Designing a minibinder against holo-[acyl-carrier-protein] synthase

The target is holo-[acyl-carrier-protein] synthase from Eubacteriales, and its sequence is: MIRGIGIDVLSVDRIARSMENPRFLSRMFTEGEQTKIMRGGPSTAAGIFAAKEAVVKALGTGFDGIAFHDVEVVWSVKGQPEARLTGGAAARLSAVEADRVHLSISHDGGRAVAIAVLEGE
The binder is a minibinder of 77 residues, and its starting sequence is: MMTAEELKDAFLELARQARRTGSVDKRLVRRLLDEVADLPEELSPEAWRLLVKLDNAPSGSAAEYGEAIAAFGEKLV

Modelled complex:
């Protein structure tokens, strides 16, 4: 059963602007995400940022009571993005009666798009 | 380089703009993006996230961020 859905769209160029300050990466992203971003550049950062936003929109509260790194984007062995929720994000997932997060990220026209779908019984 | 009080005033001004018109002064947003790295580690991620969203927001669509911006600004004492 779908318990929530969220979508977010971001300009890669705006993320690239923020990345000019190296503290942006260290303050906003987990070490695992930073490693991925170092290889993929601003396009990857925009995708991860959009994914975090999409997950939180699907949870229905924005980041109220949720730290930005309480949603971590990781990649499976097959290269599929997955969301790992901790802290306030995990608590909110349980509160909406969901136990899975499905994530999809795409890029086109200088923008990153992410969709999050929450699933529960 | 902005003081904590100047940062607070700027965030509260952005909140007023977002609430009243749905649009924010993008030049102010971009200036703040250059300043918030110097905030304490426990505050800068929230500030940065809000400013990125405002910088990306289409004209007329920023009202949804007004309450969050104001609440954040009040943390800056």
């Amino acid at each position: 059963m779908i318990r929530g859905i969220g979508i977010d769209v971001l300009s890669v160029d705006r993320i690239a602007r923020s990345m000019e300050n190296p503290r942006f990466l260290s303050r906003m992203f987990t070490e695992g995400e930073q490693t991925k971003i170092m290889r993929g550049g601003p396009s990857t950062a925009a995708g991860i940022f959009a994914a975090k936003e999409a997950v939180v929109k699907a949870l229905g509260t924005g980041f109220d009571g949720i730290a930005f790194h309480d949603v971590e984007v990781v990649w499976s062995v097959k290269g599929q993005p997955e969301a790992r929720l901790t802290g306030g994000a995990a608590a909110r997932l349980s509160a909406v009666e969901a136990d899975r997060v499905h994530l999809s990220i795409s890029h086109d026209g200088g923008r990153a798009v992410a969709i999050a779908v929450l699933e529960g019984e | 380089m902005m003081t904590a009080e100047e940062l607070k005033d700027a965030f509260l001004e952005l909140a007023r703009q977002a609430r009243r018109t749905g649009s924010v002064d993008k030049r102010l947003v971009r200036r703040l993006l250059d300043e918030v790295a110097d905030l304490p580690e426990e505050l800068s991620p929230e500030a940065w996230r809000l400013l990125v969203k405002l910088d990306n927001a289409p004209s007329g669509s920023a009202a949804e961020y007004g309450e969050a911006i104001a609440a954040f600004g009040e943390k800056l004492v």
Nothing you are about to hear has been tried at the bench; the structures and the effects alike are model-based predictions.

The first mutant carried two replacements on the binder's third helix, E41V and V52N. In the baseline, here the starting design, Glu41 packed against the target's Arg27 and Val52 against the target's Phe49. The way I see it, the pair was a large predicted loss for binding, and the baseline stayed as it was. The model placed neither new side chain with confidence, so there were no new contacts to read. One likely factor is that polar Asn suited Phe49 poorly, though the two replacements can't be separated.

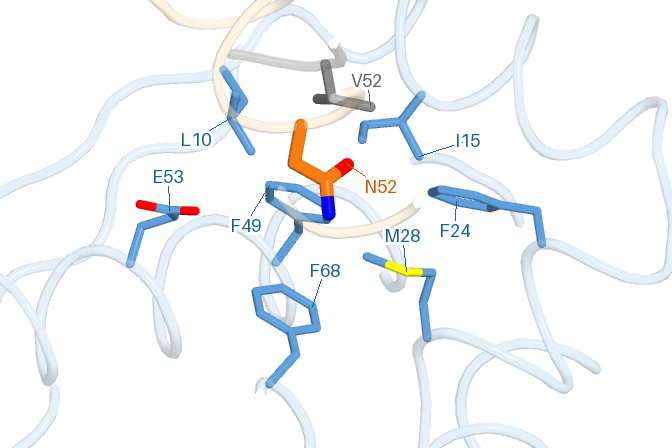
V52N, with the old side chain in gray, the new one in orange and target residues, among them Phe49, Phe24 and Met28, in blue, the variant laid onto the earlier design's pose. Dashes in these pictures mark polar contacts in a single prediction; some don't hold up in repeat predictions, and the text doesn't count them.

The second mutant tested R49F, also on the third helix. The binder's Arg49 packed on the target's Phe49, Phe63 and Phe68 and formed a salt bridge with the target's Glu53. In the R49F variant, the predicted bond with the target was weaker than in the baseline, which was kept. The new Phe49 still packed on all three target phenylalanines and on Glu53. What it lacked was a charge, so my inference is that losing the salt bridge cost more than the added aromatic surface returned.

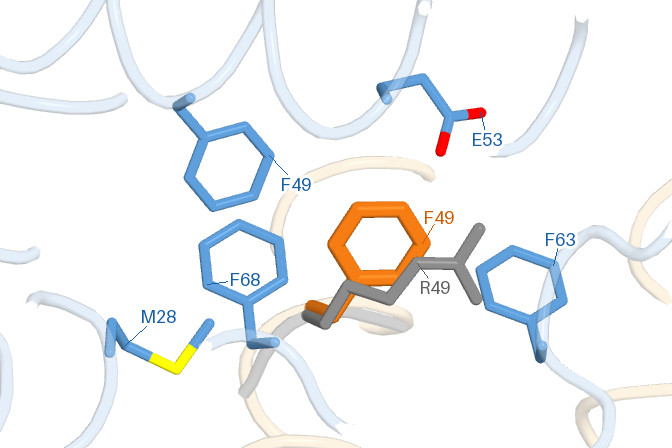
R49F, with the target's Phe49, Glu53, Phe63 and Phe68 among the residues drawn.

Next came K53E with N56Y, again on the third helix. The binder's Lys53 made a salt bridge with the target's Asp8 and packed on Glu53, with the target's Lys57 nearby as a like charge. Asn56 packed on the target's Leu10 and Arg14, and its side chain hydrogen-bonded to the backbone of Ser11. Due to K53E and N56Y together, the interaction was undermined in the prediction, and the baseline stood. The new Glu53 held no steady contact, and Tyr56 only grazed the target's Val9 and Leu10. A negative charge facing Asp8 and Glu53 would be expected to repel, but Tyr56 may share the blame.

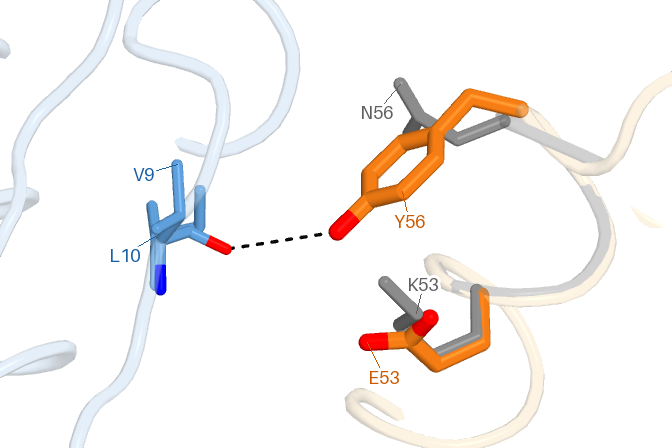
K53E and N56Y, with the target's Val9 and Leu10 drawn and the old binder laid onto the new pose.

Another double mutant paired S44W with D55N, both on the third helix. The binder's Ser44 hydrogen-bonded to the target's Arg27, and Asp55 made a salt bridge with the target's Arg14. S44W plus D55N vs. the baseline: much weaker, by prediction, so the baseline was retained. Trp44 packed on the target's Arg27 and Met28, while Asn55 made only slight contact with Arg14 and Arg17. Backbone hydrogen bonds from the binder's Ala37 and Leu39 were also lost. Asn carries no charge, so the salt bridge to Arg14 could not survive; how much Trp44 contributed was unclear at this point.

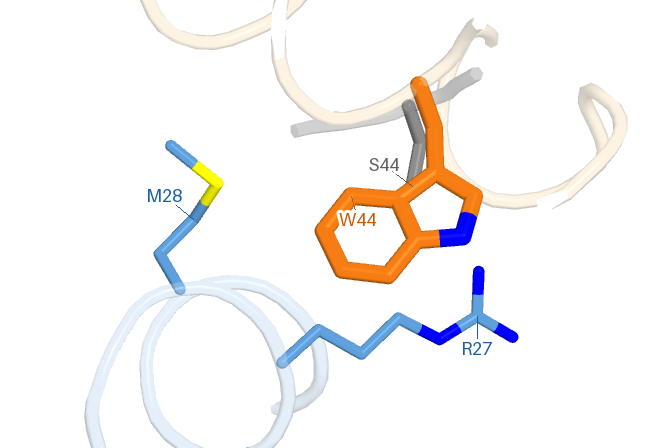
S44W, with the target's Arg27 and Met28 drawn.

Then D34E on the second helix was combined with R49K on the third. Asp34 had no steady contact with the target; Arg49 had its three phenylalanines and its salt bridge with Glu53. The way I see it, this pair was a large loss for predicted binding, and the baseline was unchanged. The whole pose shifted. Glu34 just brushed the target's Asn21, while Lys49 formed a salt bridge with Asp8 and packed on Glu53, leaving the phenylalanines. Lys keeps the positive charge but has a slimmer end than Arg, which may explain the lost packing, although D34E could have played a part.

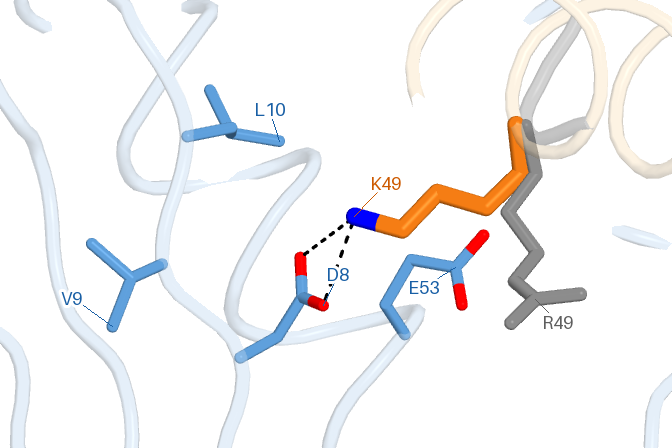
R49K, with the target's Asp8, Val9, Leu10 and Glu53 drawn and the old binder laid onto the new pose.

Position 34 was then changed alone, with D34Q. As before, the old Asp34 on the second helix had no steady target contact. In the D34Q variant, the predicted bond with the target was about as strong as in the baseline, and the baseline was kept. Gln34 had no steady contact either. Elsewhere, the binder's Arg49 picked up packing on the target's Val56, and Leu50 on Phe63, with no visible benefit. A side chain that touches little can plausibly change without much consequence.

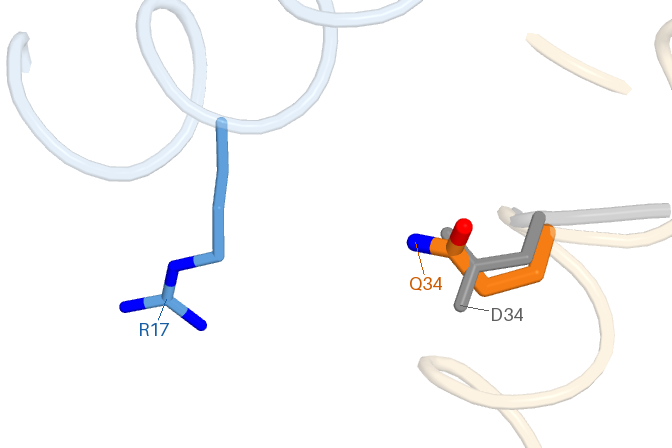
D34Q, with the target's Arg17 drawn.

The same position also received D34K, which reverses the charge of an Asp34 that made no steady contact. Due to D34K, the interaction was essentially undisturbed in the prediction, and the baseline remained in place. Lys34 found no steady partner on the target, and the only change of note was the binder's Ser44 now packing on Arg27. Even a reversed charge seemed to matter little here, presumably because nothing on the target was engaged with it.

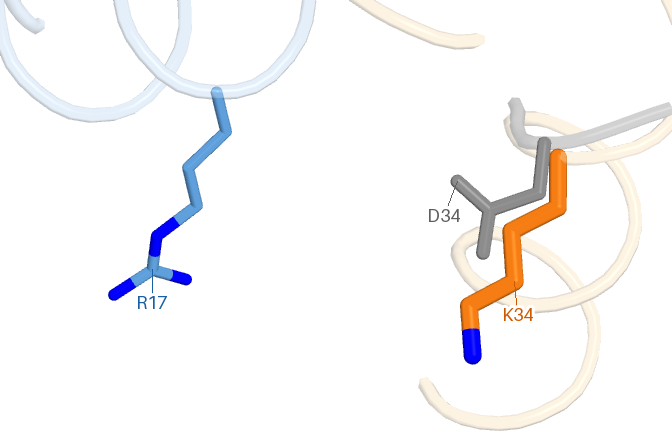
D34K, with the target's Arg17 drawn.

Two replacements on the third helix followed, W48D and K53H. The binder's Trp48 packed broadly, on the target's Asn21, Arg23, Phe24, Arg27 and Met28; Lys53 held the salt bridge with Asp8 and packed on Glu53. W48D plus K53H vs. the baseline: far weaker, as modelled, so the baseline did not change. Neither new side chain was placed with confidence, leaving no contacts to interpret. Asp is small and charged, so it could hardly replace Trp's broad nonpolar surface, but the share owed to K53H stays open.

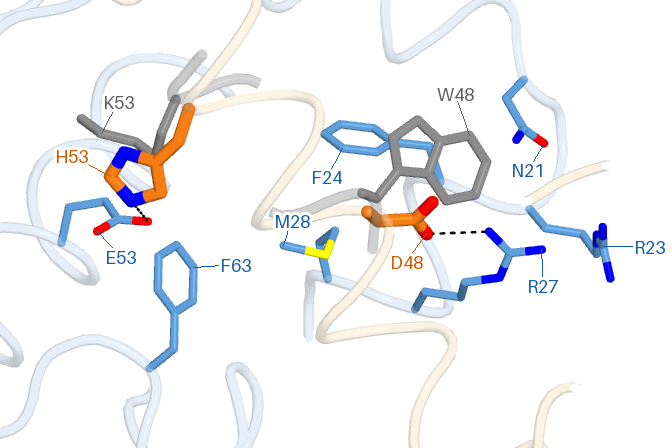
W48D and K53H, with target residues including Arg23, Phe24, Arg27, Met28 and Glu53 drawn.

The next mutant joined R19E on the first helix to L39R in the loop between the second and third helices. Arg19 had no steady target contact, whereas Leu39 made a backbone hydrogen bond to the target's Arg27. The way I see it, the pair was a loss for predicted binding, and the baseline held. Neither new side chain found a steady contact. Ala37 moved a backbone hydrogen bond from the target's Arg23 to Asn21, and Asp38 lost its salt bridge with Arg23. Losing that pairing of opposite charges probably hurt, whichever replacement caused it.

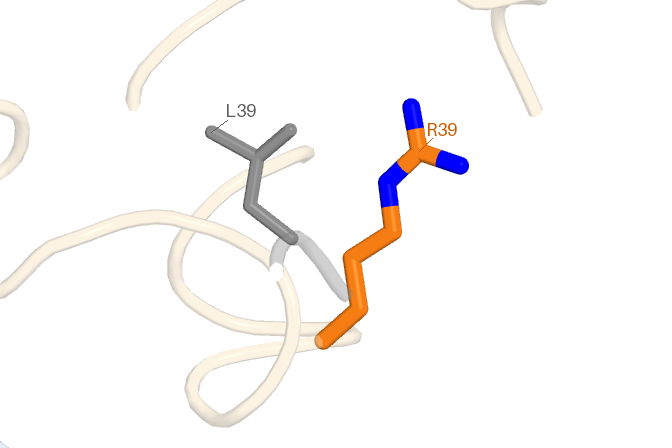
L39R, with the old binder laid onto the new pose and no target residue close enough to be drawn.

Position 39 came up again in L39Y, together with R49H. Leu39 offered its backbone hydrogen bond to the target's Arg27; Arg49 brought its phenylalanine packing and its salt bridge with Glu53. In the L39Y and R49H variant, the predicted bond with the target was much weaker than in the baseline, which was retained. Tyr39 made only light contact with Arg27. His49 kept the packing and hydrogen-bonded to Glu53. Since His is usually neutral near physiological pH, it may have been a poorer partner for Glu53 than Arg, but the loop change is an equally open explanation.

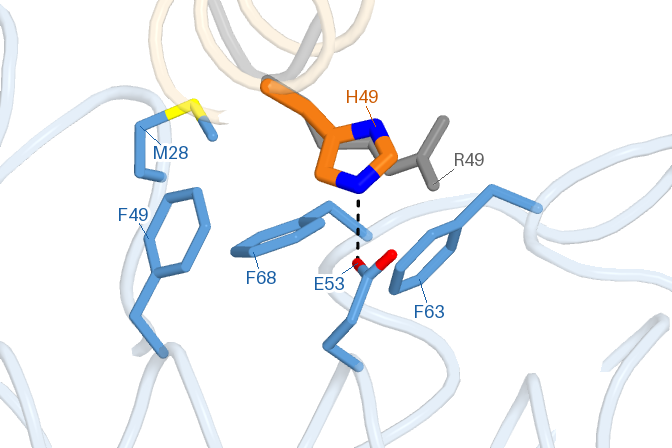
R49H, with the target's Phe49, Glu53, Phe63 and Phe68 among the residues drawn.

A single replacement, L39I, looked at the loop by itself. The old Leu39 contributed the backbone hydrogen bond to the target's Arg27. Due to L39I, the interaction was badly undermined in the prediction, and the baseline stayed. Ile39 barely reached Arg27, and the backbone hydrogen bond was gone. Leu and Ile are equally greasy, so greasiness can't be the issue; my inference is that Ile's different shape disturbed the loop.

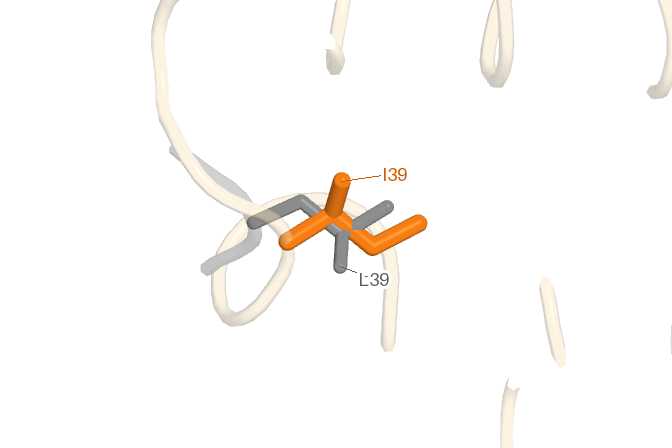
L39I, with no target residue close enough to be drawn.

S44W then returned without a partner. On the third helix, Ser44 hydrogen-bonded to the target's Arg27. S44W vs. the baseline: far weaker, by prediction, and the baseline was kept. Trp44 packed on the target's Phe24, Arg27 and Met28, but the hydrogen bond was lost, as was Pro45's packing on Arg27. So this replacement alone was enough for a large predicted loss, probably because Trp is far bulkier than Ser. What D55N added in the earlier pair remains unknown.

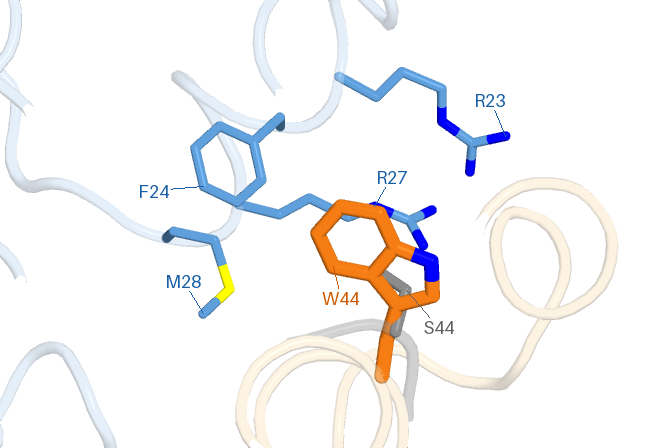
S44W, with the target's Arg23, Phe24, Arg27 and Met28 drawn.

Back in the loop, L39G removed the side chain of Leu39, the residue whose backbone hydrogen-bonded to the target's Arg27. The way I see it, L39G was a large loss for predicted binding, so the baseline carried on. Gly39 touched Arg27 only lightly, without the hydrogen bond, and the neighbouring Pro45 stopped packing on Arg27. Gly is the most flexible residue, so the loop may have lost the shape that presented its backbone.

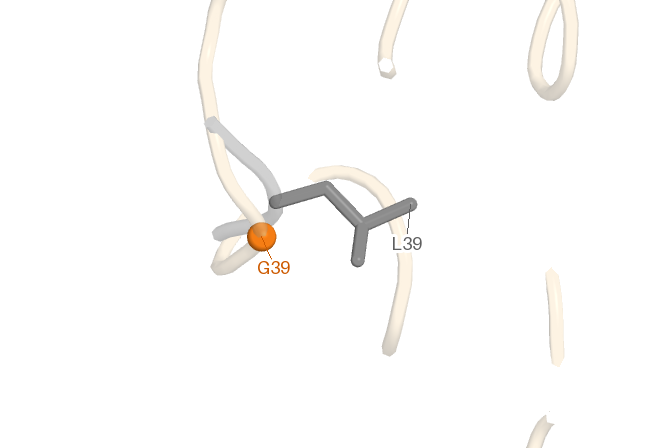
L39G, with no target residue close enough to be drawn.

Another single replacement was R49N, on the third helix. Arg49, you'll recall, packed on the target's Phe49, Phe63 and Phe68 and bridged to Glu53. In the R49N variant, the predicted bond with the target was much weaker than in the baseline, which remained. Asn49 had little more than a glancing contact with Glu53, and the binder's Lys53 also lost its packing there. Asn is short and uncharged, so it probably could supply neither the reach nor the salt bridge.

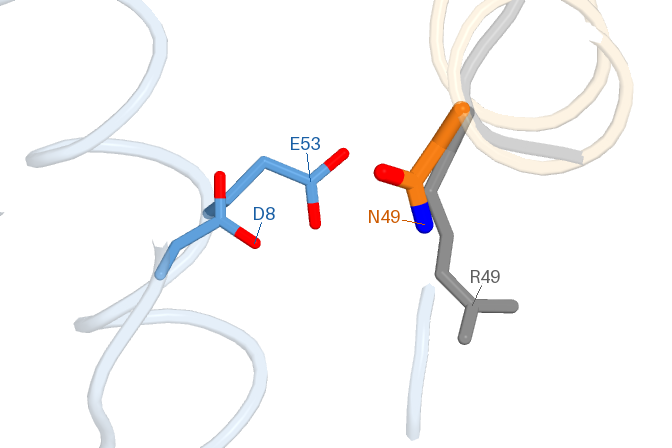
R49N, with the target's Asp8 and Glu53 drawn and the old binder laid onto the new pose.

A37G, near the end of the second helix, came next. Ala37 made backbone hydrogen bonds to the target's Arg23 and Arg27, and it also packed on Arg23. Due to A37G, the interaction was reinforced in the prediction, and this mutant became the new baseline. Gly37 kept both backbone hydrogen bonds. Elsewhere, the binder's Leu50, Tyr65 and Ala68 now packed on the target's Phe63. The tiny Ala side chain was evidently dispensable in the model, but the contacts don't say why its removal would bring in Phe63.

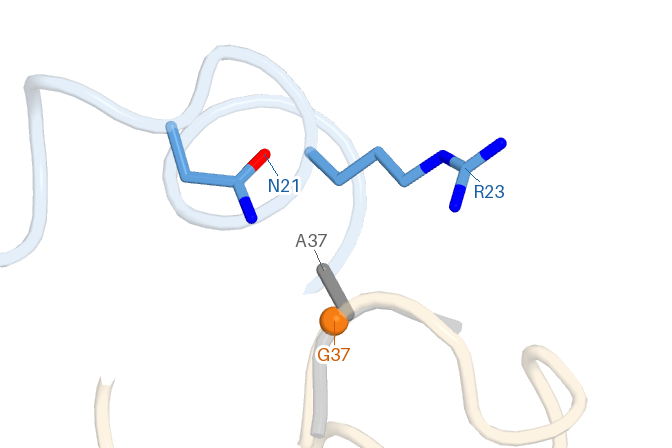
A37G, with the target's Asn21 and Arg23 drawn.

On that new baseline, P40M altered the loop. Pro40 had made only slight contact with the target's Arg27. P40M vs. the baseline: far weaker, as predicted, and the A37G design was kept. Met40 did pack on Arg27, and Leu43 gained a backbone hydrogen bond to it. But Gly37 lost both of its backbone hydrogen bonds, and Asp38 its salt bridge with Arg23. Pro is rigid and Met is not, so the loop may have settled differently.

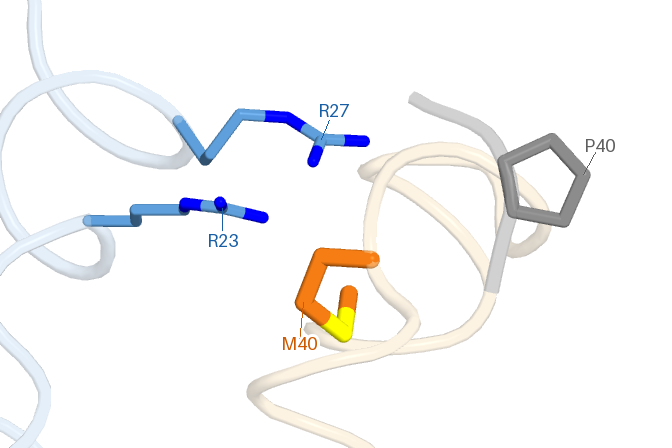
P40M, with the target's Arg23 and Arg27 drawn and the old binder laid onto the new pose.

A further pair on the third helix was L50V with K53R. Leu50 packed on the target's Phe63; Lys53 made its salt bridge with Asp8 and packed on Glu53 and Phe63. The way I see it, the combination was a loss for predicted binding, and the baseline was unchanged. Val50 still packed on Phe63. Arg53 switched its salt bridge from Asp8 to Glu53, and Trp48 lost its packing on Asn21. Arg has the same charge as Lys but a bulkier end, which may explain the switch; the pair leaves the blame undivided.

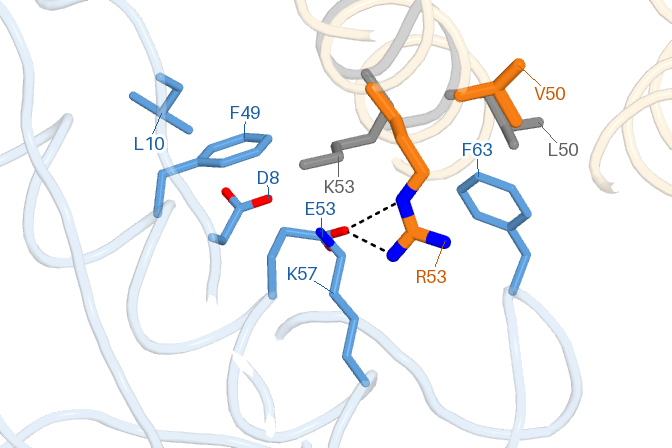
K53R and L50V, with target residues including Asp8, Glu53, Lys57 and Phe63 drawn.

L39E in the loop was then tried with K53N on the third helix. Leu39 gave the backbone hydrogen bond to Arg27, and Lys53 the salt bridge with Asp8. In the L39E and K53N variant, the predicted bond with the target was much weaker than in the baseline, which was retained. Glu39 kept the backbone hydrogen bond, so that contact can't account for the drop. Asn53 hydrogen-bonded to Glu53 and packed on Phe63, but, being uncharged, it could not bridge to Asp8. That may be part of the reason.

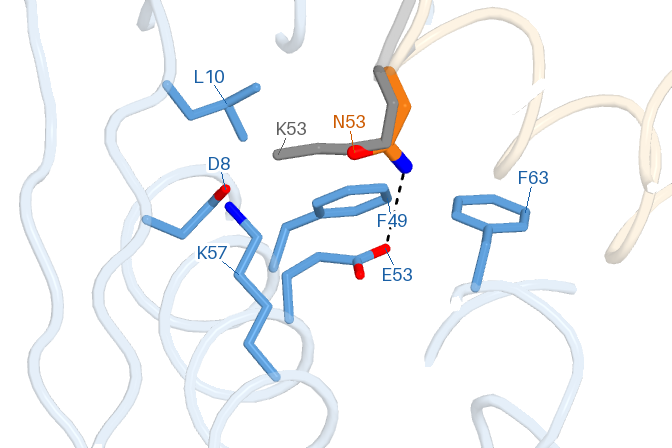
K53N, with target residues including Asp8, Glu53, Lys57 and Phe63 drawn.

One more mutant combined P45I and W48F, both on the third helix. Pro45 packed on the target's Arg27 and Met28; Trp48 packed on Asn21, Arg23, Phe24, Arg27 and Met28. Due to P45I and W48F together, the interaction was reinforced in the prediction, and this mutant became the baseline. Ile45 kept its two partners and added Phe68, while Phe48 kept all five of Trp48's. The binder's Asp55 did lose its salt bridge with Arg14. Extra nonpolar contact from Ile45 may have helped, but the two replacements were never tested apart.

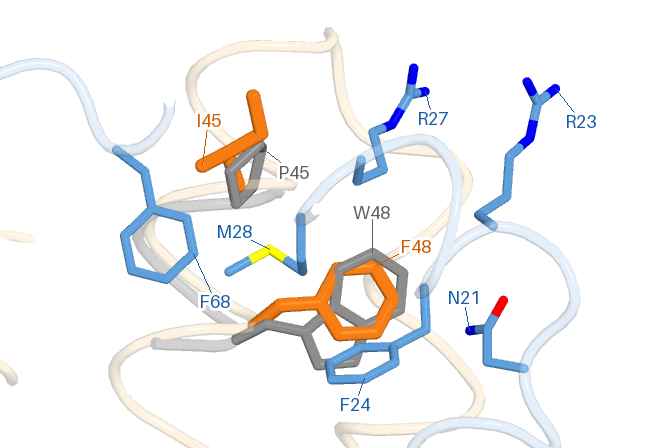
P45I and W48F, with the target's Asn21, Arg23, Phe24, Arg27, Met28 and Phe68 drawn.

That mutant was the overall best. It carries A37G, P45I and W48F, and it was predicted to bind far better than the starting design. Its sequence is: MMTAEELKDAFLELARQARRTGSVDKRLVRRLLDEVGDLPEELSIEAFRLLVKLDNAPSGSAAEYGEAIAAFGEKLV

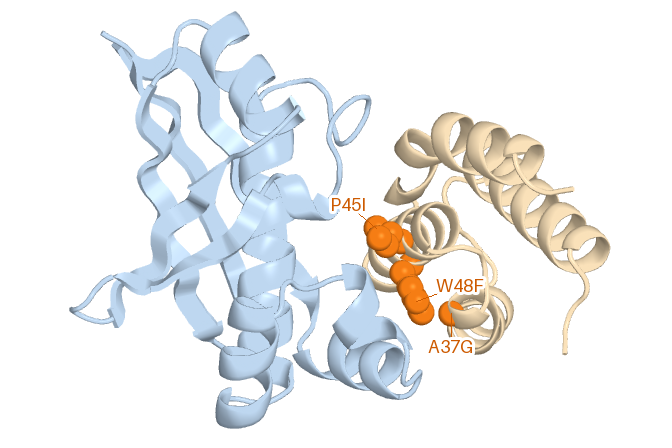
The whole final complex, with the target in pale blue, the binder in pale orange and the side chains that differ from the start as orange spheres.

So what does this target want from a binder? The predictions favor a third helix that is greasy on one stretch and positively charged on another. Positions 45 and 48 face the target's Arg27 and Met28, and they favor nonpolar side chains, with an aromatic at 48; Ile and Phe did best, though only as a pair. Position 49 favors Arg, which combines packing on phenylalanines with a salt bridge to Glu53. Phe and Asn each did worse there alone, and Lys and His did worse in pairs. Position 53 appears to favor Lys, near Asp8 and Glu53, but every alternative there came with a second replacement.

Position 44 favors something small, and Trp is best avoided. In the loop, the predictions favor keeping Leu39 and Pro40: even Ile at 39 was costly. At 37, Gly was preferred to Ala, with the backbone making the contacts. Asp38 is worth keeping for its salt bridge with Arg23, though it was never varied itself. Position 34 looks like free space, since Gln and Lys changed little. The broader caution is that added contacts did not guarantee a better prediction: Trp44 and Met40 both gained packing, and both fell well behind.